# Fitting a nanobody to a helix and a strand edge

How does a protein grip a surface where an aromatic ring, charged side chains and exposed backbone lie side by side? The ring favors nonpolar company, while each polar group that gives up its water needs a new partner. That is the problem at this site on an unannotated protein from an Actinomycetes bacterium, whose sequence here may be a single domain.

The target: MLEKHYAPNCQVELVDSSQQALQRFDEISDQGLTAEIIDFQDDLEMYAKQLYARLRQADERKIHTVLAVMPSKGGLGDAIRDRLIKAAASN

The starting nanobody: QVQLQESGGGLEQAGDSLRLSCAASGLISSLVTSGWFRQAPGKEREFVAYIRLSNGKTYYTNSVKGRFTISRDNAKNTVYLQMNSLKPEDTAVYYCARSWSTAGLDSPEGYDYWGQGTQVTVSS

The predicted pose of the binder on its target:
Amino acid sequence: MLEKHYAPNCQVELVDSSQQALQRFDEISDQGLTAEIIDFQDDLEMYAKQLYARLRQADERKIHTVLAVMPSKGGLGDAIRDRLIKAAASN
Amino acid sequence: QVQLQESGGGLEQAGDSLRLSCAASGLISSLVTSGWFRQAPGKEREFVAYIRLSNGKTYYTNSVKGRFTISRDNAKNTVYLQMNSLKPEDTAVYYCARSWSTAGLDSPEGYDYWGQGTQVTVSS
């Protein structure tokens, strides 16, 4: 809660689908770099609740790239998308 | 949201084979790695094997290489551990685990979800 706008040290790369996340995950991993996927699909409430904890965990694991699957636009999805765009820009 | 259920444990004689299964359910699309760990009485949970679910690449701890095979059936969301040439020192509770990450996959800290465990006992 206190770190609602946590600025991660890892690279945050935004992708549009679970399939894109898996493809990029394999590409990054095959380069010998560490990666992690954030994908909550339709569970927007859990995504909003867990996003910063997941970014903090990725930093603790020293992950090079976090692949975050963008939620659909609208409602809570817009707020999540805004947070993701800011996290990706801060790197 | 994610449940992992091991099955297939039991009592075996040294030299015999056993196949463990781990069925996954829930929001599993981001869980890109599956691993097996084991814990003997009085010991820490130790790494056995992992598999990257997207491409099938595997890694094994040295003591099981050539005897154990980890495999996957993505259509059933199930990962297997085929254990051949069992030894008494393989006696342990076996846990499956899943991770959304590539970091620390030979350590329990690299994994995000765990099953409840299944007992494997190997008598001489």

Both chains are numbered sequentially, without an antibody numbering scheme. The target offers a helix carrying F25, D26, S29 and D30, a strand from A35 to I37, and another helix carrying R54, Q57 and R61. Each variant is made from the working design, the best so far, and compared with it. All structures and outcomes here are computed predictions, untested by experiment.

## The CDR3 loop

Q: The binder's G104 has no steady target contact. Does G to K at position 104 raise, lower or preserve predicted binding?

A: It preserves it. The lysine only grazes target E60, and binder S101 gains a hydrogen bond to target R61, with no clear benefit. The starting sequence remains the working design.

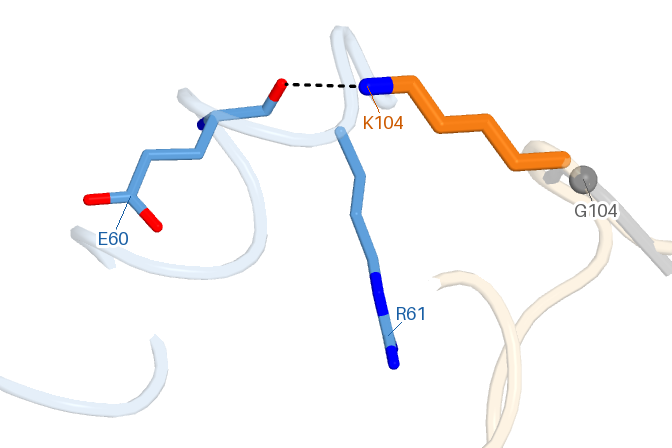
G to K at binder position 104 near target E60 and R61, with the old side chain gray, the new one orange and target residues blue. Each close-up shows one of several predicted models, with close polar atoms joined by dashes; the description keeps to bonds found in a majority of the models.

Q: Binder P108 also lacks a steady contact. Where does P to E at position 108 rank in predicted binding?

A: Level with the working design. The glutamate finds no lasting partner either, which probably explains the indifference. Proline stays.

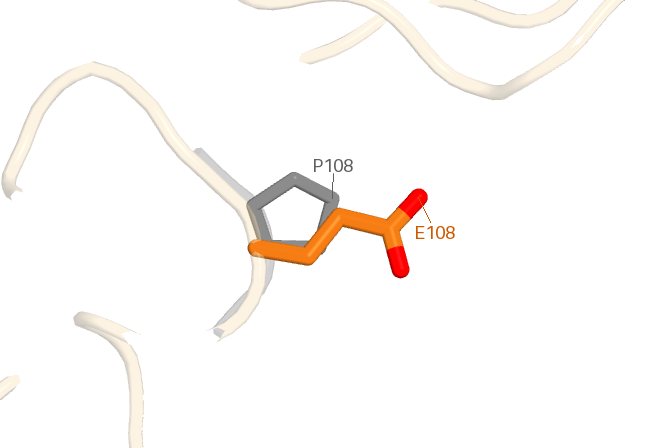
P to E at binder position 108, with no target residue close enough to draw.

## CDR1, CDR2 and the helix around F25

Q: Binder L27 brushes target F40, Q41 and D43. Binder R52 packs on target F25 and forms salt bridges with D26 and D30, while binder S54 hydrogen-bonds to that same D26. Is predicted binding up, down or flat with L to G at position 27, R to H at 52 and S to P at 54?

A: Far down, and the variant is dropped with no reliable pose. Histidine is shorter than arginine and mostly neutral, and proline has no hydroxyl, so the target's aspartates plausibly lose their partners. No single mutation can be blamed.

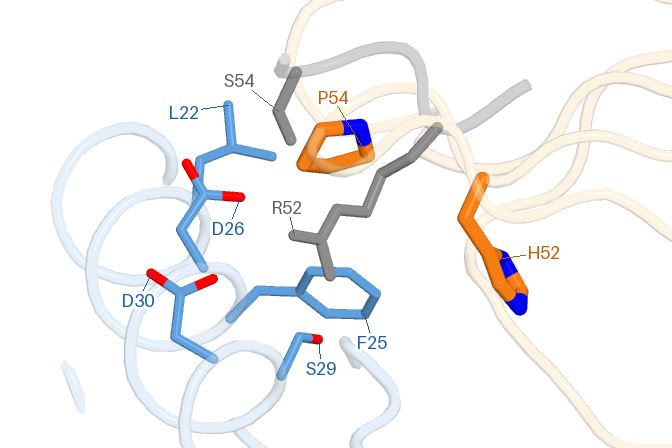
R to H at binder position 52 and S to P at 54, with target F25, D26 and D30.

Q: Binder V32 rests on target F25, while binder R52 and S54 engage the aspartates. What do V to M at position 32, R to N at 52 and S to K at 54 do to predicted binding?

A: They lower it sharply, again leaving no trustworthy pose. A lysine at 54 evidently does not rescue this combination, perhaps because the charge needs arginine's placement, though the methionine could also be responsible.

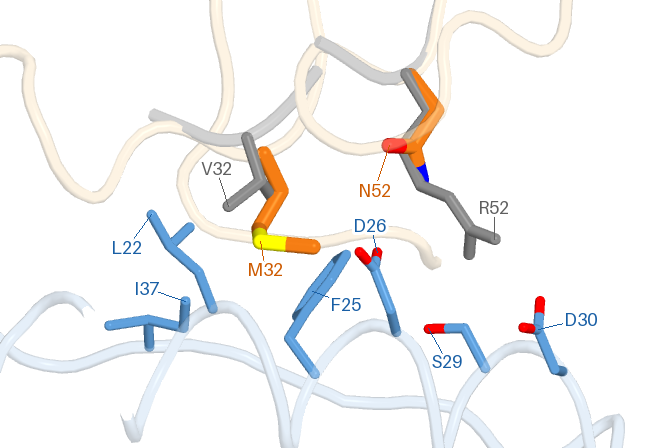
R to N at binder position 52 and V to M at 32, laid onto the earlier design's pose beside target F25, D26 and D30.

Q: Binder L27 skims the target near Q41, binder S29 hydrogen-bonds to target D39 and Q41, and the backbone of binder E109 bonds to target R61. How does a variant with L to S at position 27, S to V at 29 and E to Y at 109 rank?

A: Higher in predicted binding, and it becomes the working design. The valine packs on target S18 and Q41, the new serine grazes Q41, and the tyrosine keeps the backbone bond. Binder S30 now packs on and hydrogen-bonds to target D39, while binder R52 leaves target F25. Added CDR1 packing may help, but the three mutations share the credit.

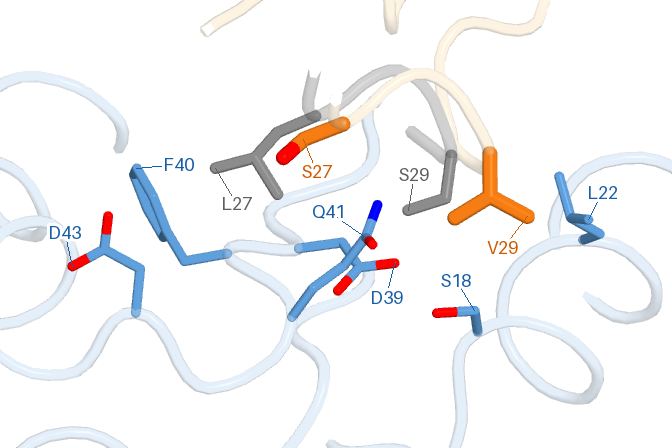
S to V at binder position 29 and L to S at 27, near target S18, D39 and Q41.

Q: Binder T33 makes no steady contact. Does T to H at position 33 send predicted binding up, down or nowhere?

A: Up, and the histidine is carried forward. It packs on target F25, and binder T102 adds packing on target A35. The imidazole probably reaches an aromatic surface that threonine is too short to cover.

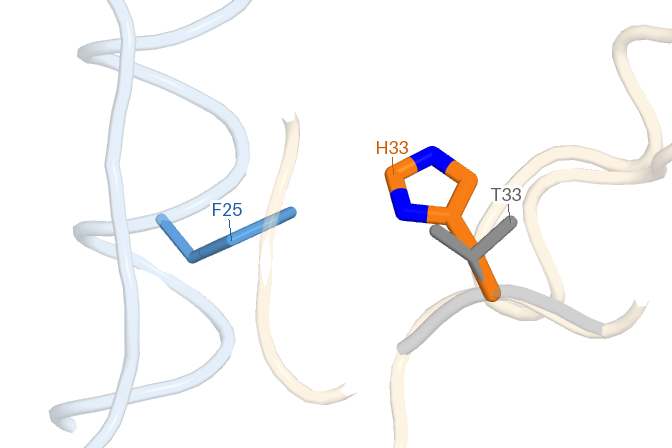
T to H at binder position 33, beside target F25.

## The strand edge and its neighbors

Q: Binder T102 packs on target F25 and A35, and hydrogen-bonds to the A35 backbone through both its own backbone and its side chain. Does T to N at position 102 raise, lower or preserve predicted binding?

A: It raises it, and asparagine joins the working design. It keeps the bonds to A35, packs on target F25 and T34, and adds hydrogen bonds to target S29 and the L33 backbone. An amide both donates and accepts, which likely lets it link helix and strand. Elsewhere, binder R52 bonds to the target's D26 backbone and binder A103 meets target T34, while binder S101 loses a bond to target E36.

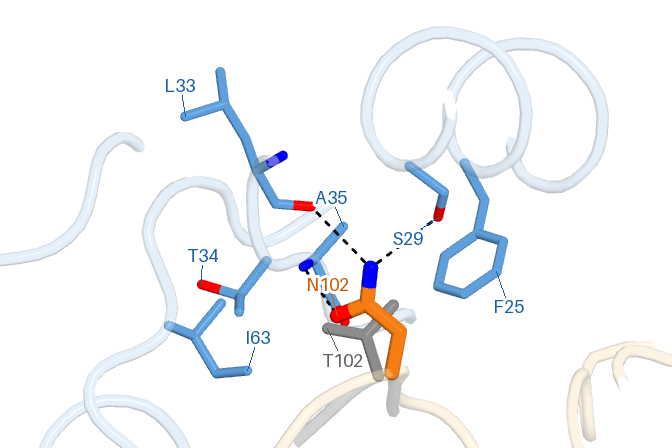
T to N at binder position 102, among target F25, S29, L33, T34 and A35.

Q: Binder S30 packs on target I37 and D39 and hydrogen-bonds to D39. Where does S to A at position 30 place in predicted binding?

A: About level, so serine stays. Alanine keeps only the I37 packing, and binder D112 loses its bond to target Q57. The hydroxyl's bond seems to be worth little, perhaps because water serves D39 equally well.

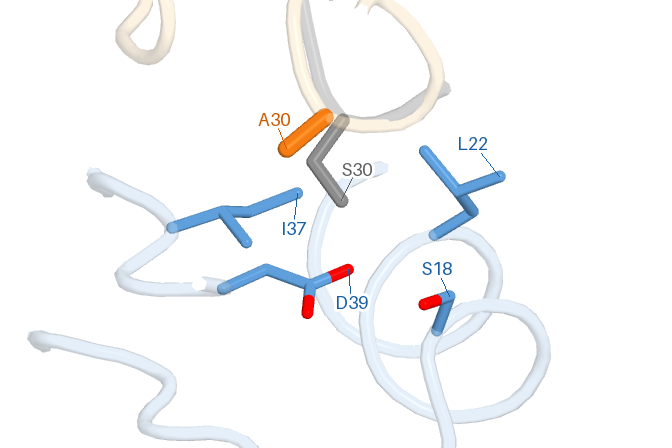
S to A at binder position 30, near target I37 and D39.

Q: Binder N102 hydrogen-bonds to target S29, L33 and A35. With N to H at position 102, is predicted binding up, down or flat?

A: Down by a large margin, so asparagine stays. Histidine packs on target F25, S29 and T34 and keeps the backbone pairing with A35, but the side-chain hydrogen bonds vanish. The ring probably cannot put its polar atoms where the amide does.

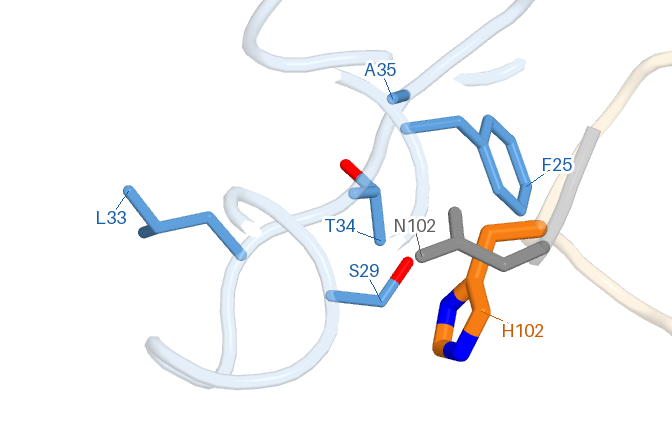
N to H at binder position 102, with target F25, S29, T34 and A35.

Q: Binder V29 packs on target S18 and Q41, binder S101 on target E36, and binder Y109 bonds through its backbone to target R61. What happens to predicted binding with V to A at position 29, S to W at 101 and Y to G at 109?

A: It falls steeply, and none is kept. Tryptophan spreads over target E36, R61 and I63, but alanine touches only target D39 and glycine hardly meets R61. Binder S30 and R52 also lose contacts. The added bulk may shift the fit, though its effect is not isolated.

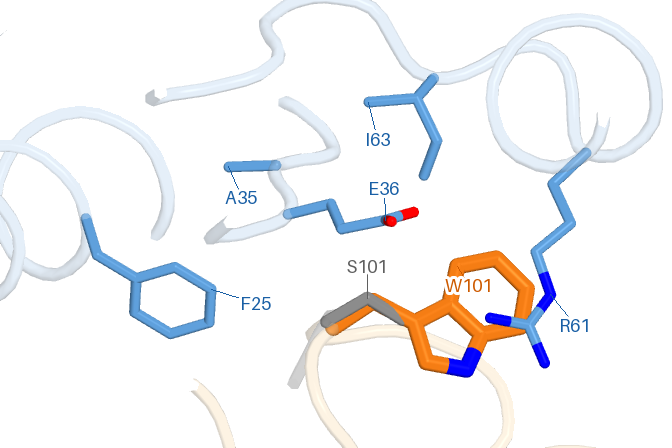
S to W at binder position 101, near target E36, R61 and I63.

Q: Binder S30 contacts target I37 and D39, binder V32 target F25, and binder S54 target D26. How do S to L at position 30, V to R at 32 and S to D at 54 rank together?

A: Far below the working design in predicted binding, with no dependable pose. An aspartate at 54 could repel target D26, and the larger CDR1 side chains could crowd the interface.

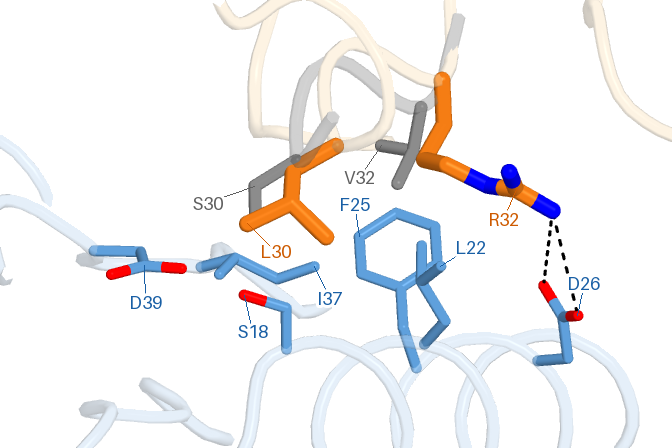
S to L at binder position 30 and V to R at 32, near target F25, I37 and D39.

Q: Binder S30 bonds to target D39, binder N102 to target S29, L33 and A35, and binder Y109 to target R61. Which way does predicted binding move with S to T at position 30, N to R at 102 and Y to L at 109?

A: A long way down, so all are discarded. Threonine keeps the D39 bond and adds packing on target S18 and L22. Arginine, however, makes none of the amide's hydrogen bonds, and leucine only skims R61. Losing the amide is a plausible cause, given the histidine result.

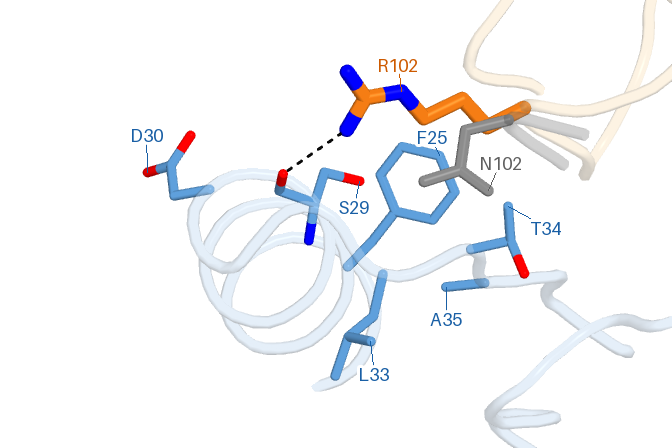
N to R at binder position 102, with target F25, S29 and A35.

## Along CDR3 and out to the rim

Q: Binder Y109 holds target R61 through its backbone. Does Y to F at position 109 strengthen, weaken or preserve predicted binding?

A: It preserves it, and tyrosine stays. Phenylalanine keeps the backbone bond and packs on R61, suggesting that the hydroxyl is dispensable.

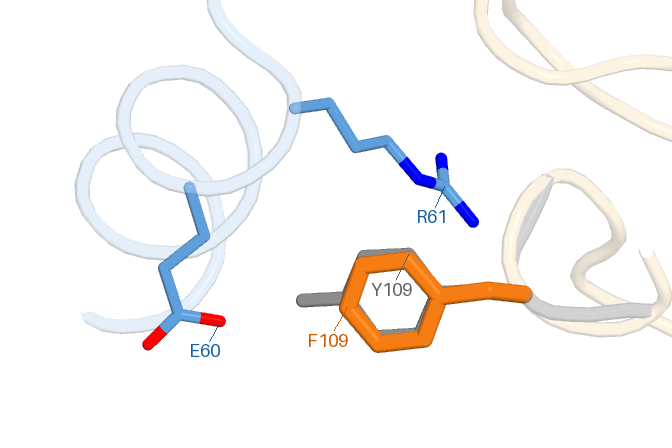
Y to F at binder position 109, near target E60 and R61.

Q: Binder A103 packs on target T34. Where does A to P at position 103 rank in predicted binding?

A: Far below the working design. Proline touches target T34 and I63, and binder S101 bonds to target R61, but binder W100 loses its bond to target Q57 and binder V29 leaves target S18. Proline's restricted backbone may distort the loop beside N102.

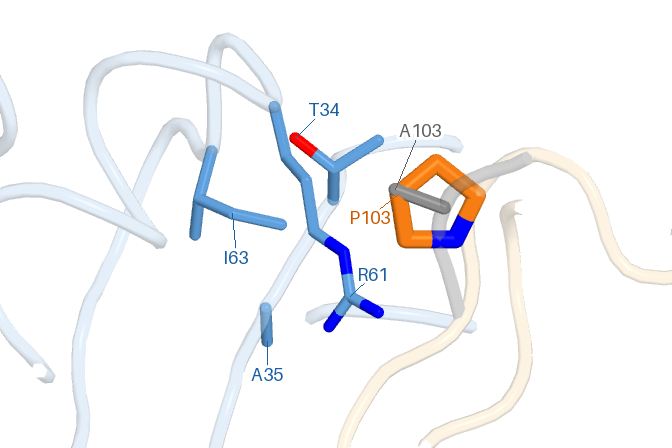
A to P at binder position 103, near target T34 and I63.

Q: Binder R52 pairs with target D26 and D30, and binder A103 touches target T34. Binder W100 packs on target E36 and R54, hydrogen-bonds to E36 and Q57, and pairs backbones with I37. Up, down or flat for R to N at position 52, W to N at 100 and A to G at 103?

A: Predicted binding goes far down. The binder's N52 has no steady contact, its S54 releases target D26, and its G103 barely reaches the target. Binder N100 holds the strand but loses target R54 and Q57. These combined losses probably explain the drop, and nothing is kept.

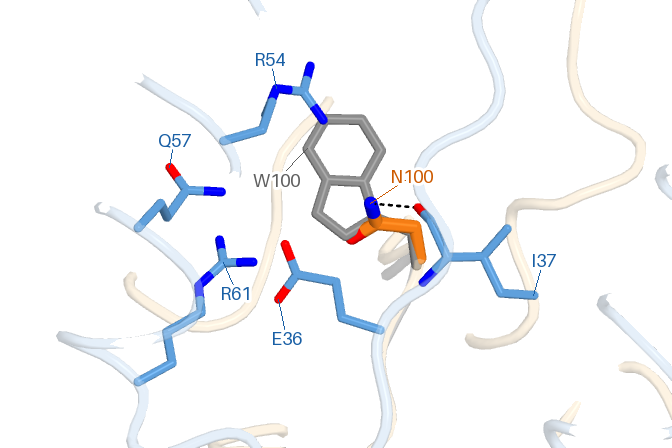
W to N at binder position 100, with target E36, I37, R54 and Q57.

Q: Binder N102 links target S29 to the L33 and A35 backbone. Does N to D at position 102 raise, lower or preserve predicted binding?

A: It lowers it, though less than histidine does. Aspartate keeps the bonds to A35 but loses those to S29 and L33. It likely fits the space, but lacks the amide's donor group and brings a charge that is costly to bury.

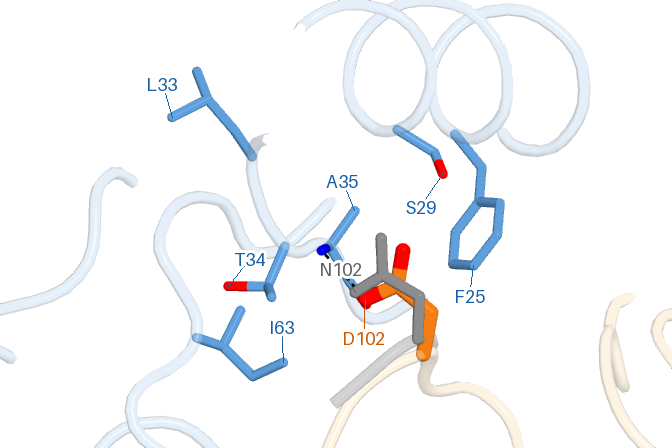
N to D at binder position 102, with target S29, L33 and A35.

Q: Binder S30, N102 and Y109 contact target D39, the region around A35, and R61, respectively. How does a variant with S to G at position 30, N to F at 102 and Y to F at 109 rank?

A: Much lower in predicted binding, without a credible pose. Phenylalanine at 109 is tolerated alone, so suspicion falls on the bulky ring at 102, although the glycine may contribute.

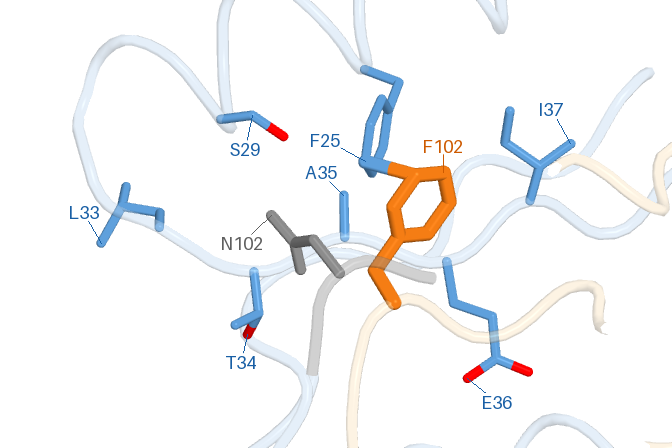
N to F at binder position 102, near target F25, S29 and A35.

Q: Binder N102 packs on target F25 and T34 amid its hydrogen bonds. Is predicted binding up, down or flat with N to L at position 102?

A: Steeply down, and no convincing pose emerges. Leucine is close to asparagine in shape but has a nonpolar side chain, so it probably leaves the target's polar groups unpaired.

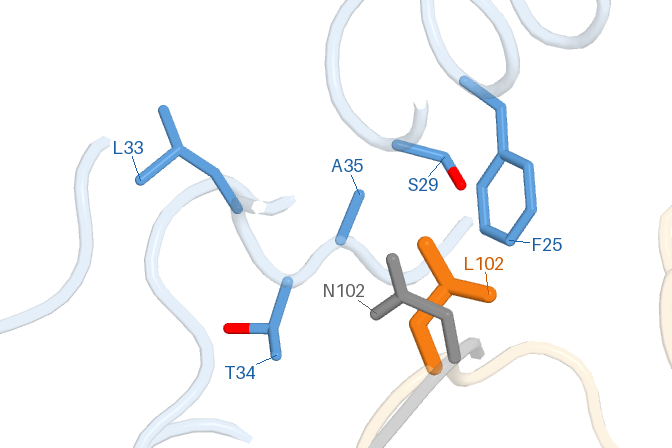
N to L at binder position 102, with target F25, S29, L33 and A35.

Q: Binder S27 just grazes target Q41. What does S to D at position 27 do to predicted binding?

A: It leaves it about the same, and serine stays. Aspartate makes the same faint contact, probably too peripheral for its charge to matter.

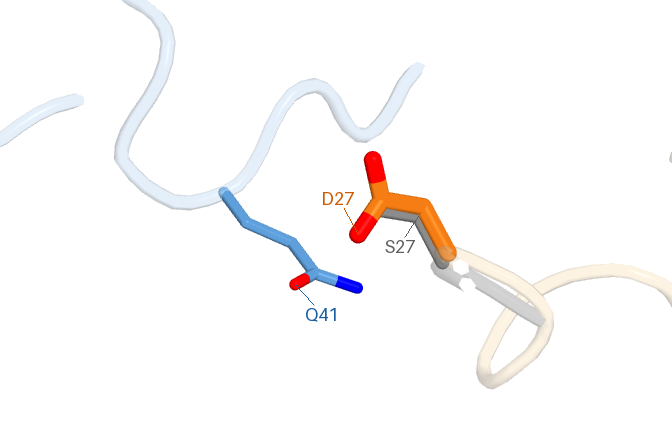
S to D at binder position 27, beside target Q41.

## What this target wants

The best design carries S27, V29, H33, N102 and Y109. Its modelled interface is confident, and its predicted binding is far better than the start's.

Its sequence: QVQLQESGGGLEQAGDSLRLSCAASGSIVSLVHSGWFRQAPGKEREFVAYIRLSNGKTYYTNSVKGRFTISRDNAKNTVYLQMNSLKPEDTAVYYCARSWSNAGLDSPYGYDYWGQGTQVTVSS

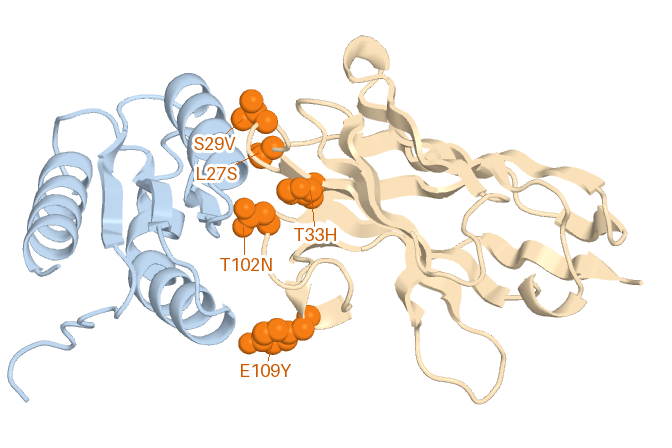
The final complex, with the target pale blue, the binder pale orange and side chains that differ from the start as orange spheres.

The predictions favor a compact, neutral hydrogen-bonding side chain at binder position 102, best of all asparagine, which reaches target S29 and the L33 and A35 backbone. They also favor covering target F25 with binder H33, alongside V32. Binder V29 packs usefully in the model, though its own contribution is never isolated.

They support keeping binder R52 and S54 against the acidic helix, and binder W100 across the strand and target R54 and Q57. That evidence is less direct, since these residues change only in combinations. Binder D112 supplies a salt bridge to target R61 but is never mutated.

Binder positions 27, 104 and 108 tolerate the charges tried, position 30 accepts serine or alanine, and 109 accepts tyrosine or phenylalanine. The predictions argue against proline at 103, and against bulky, charged or purely nonpolar side chains at 102.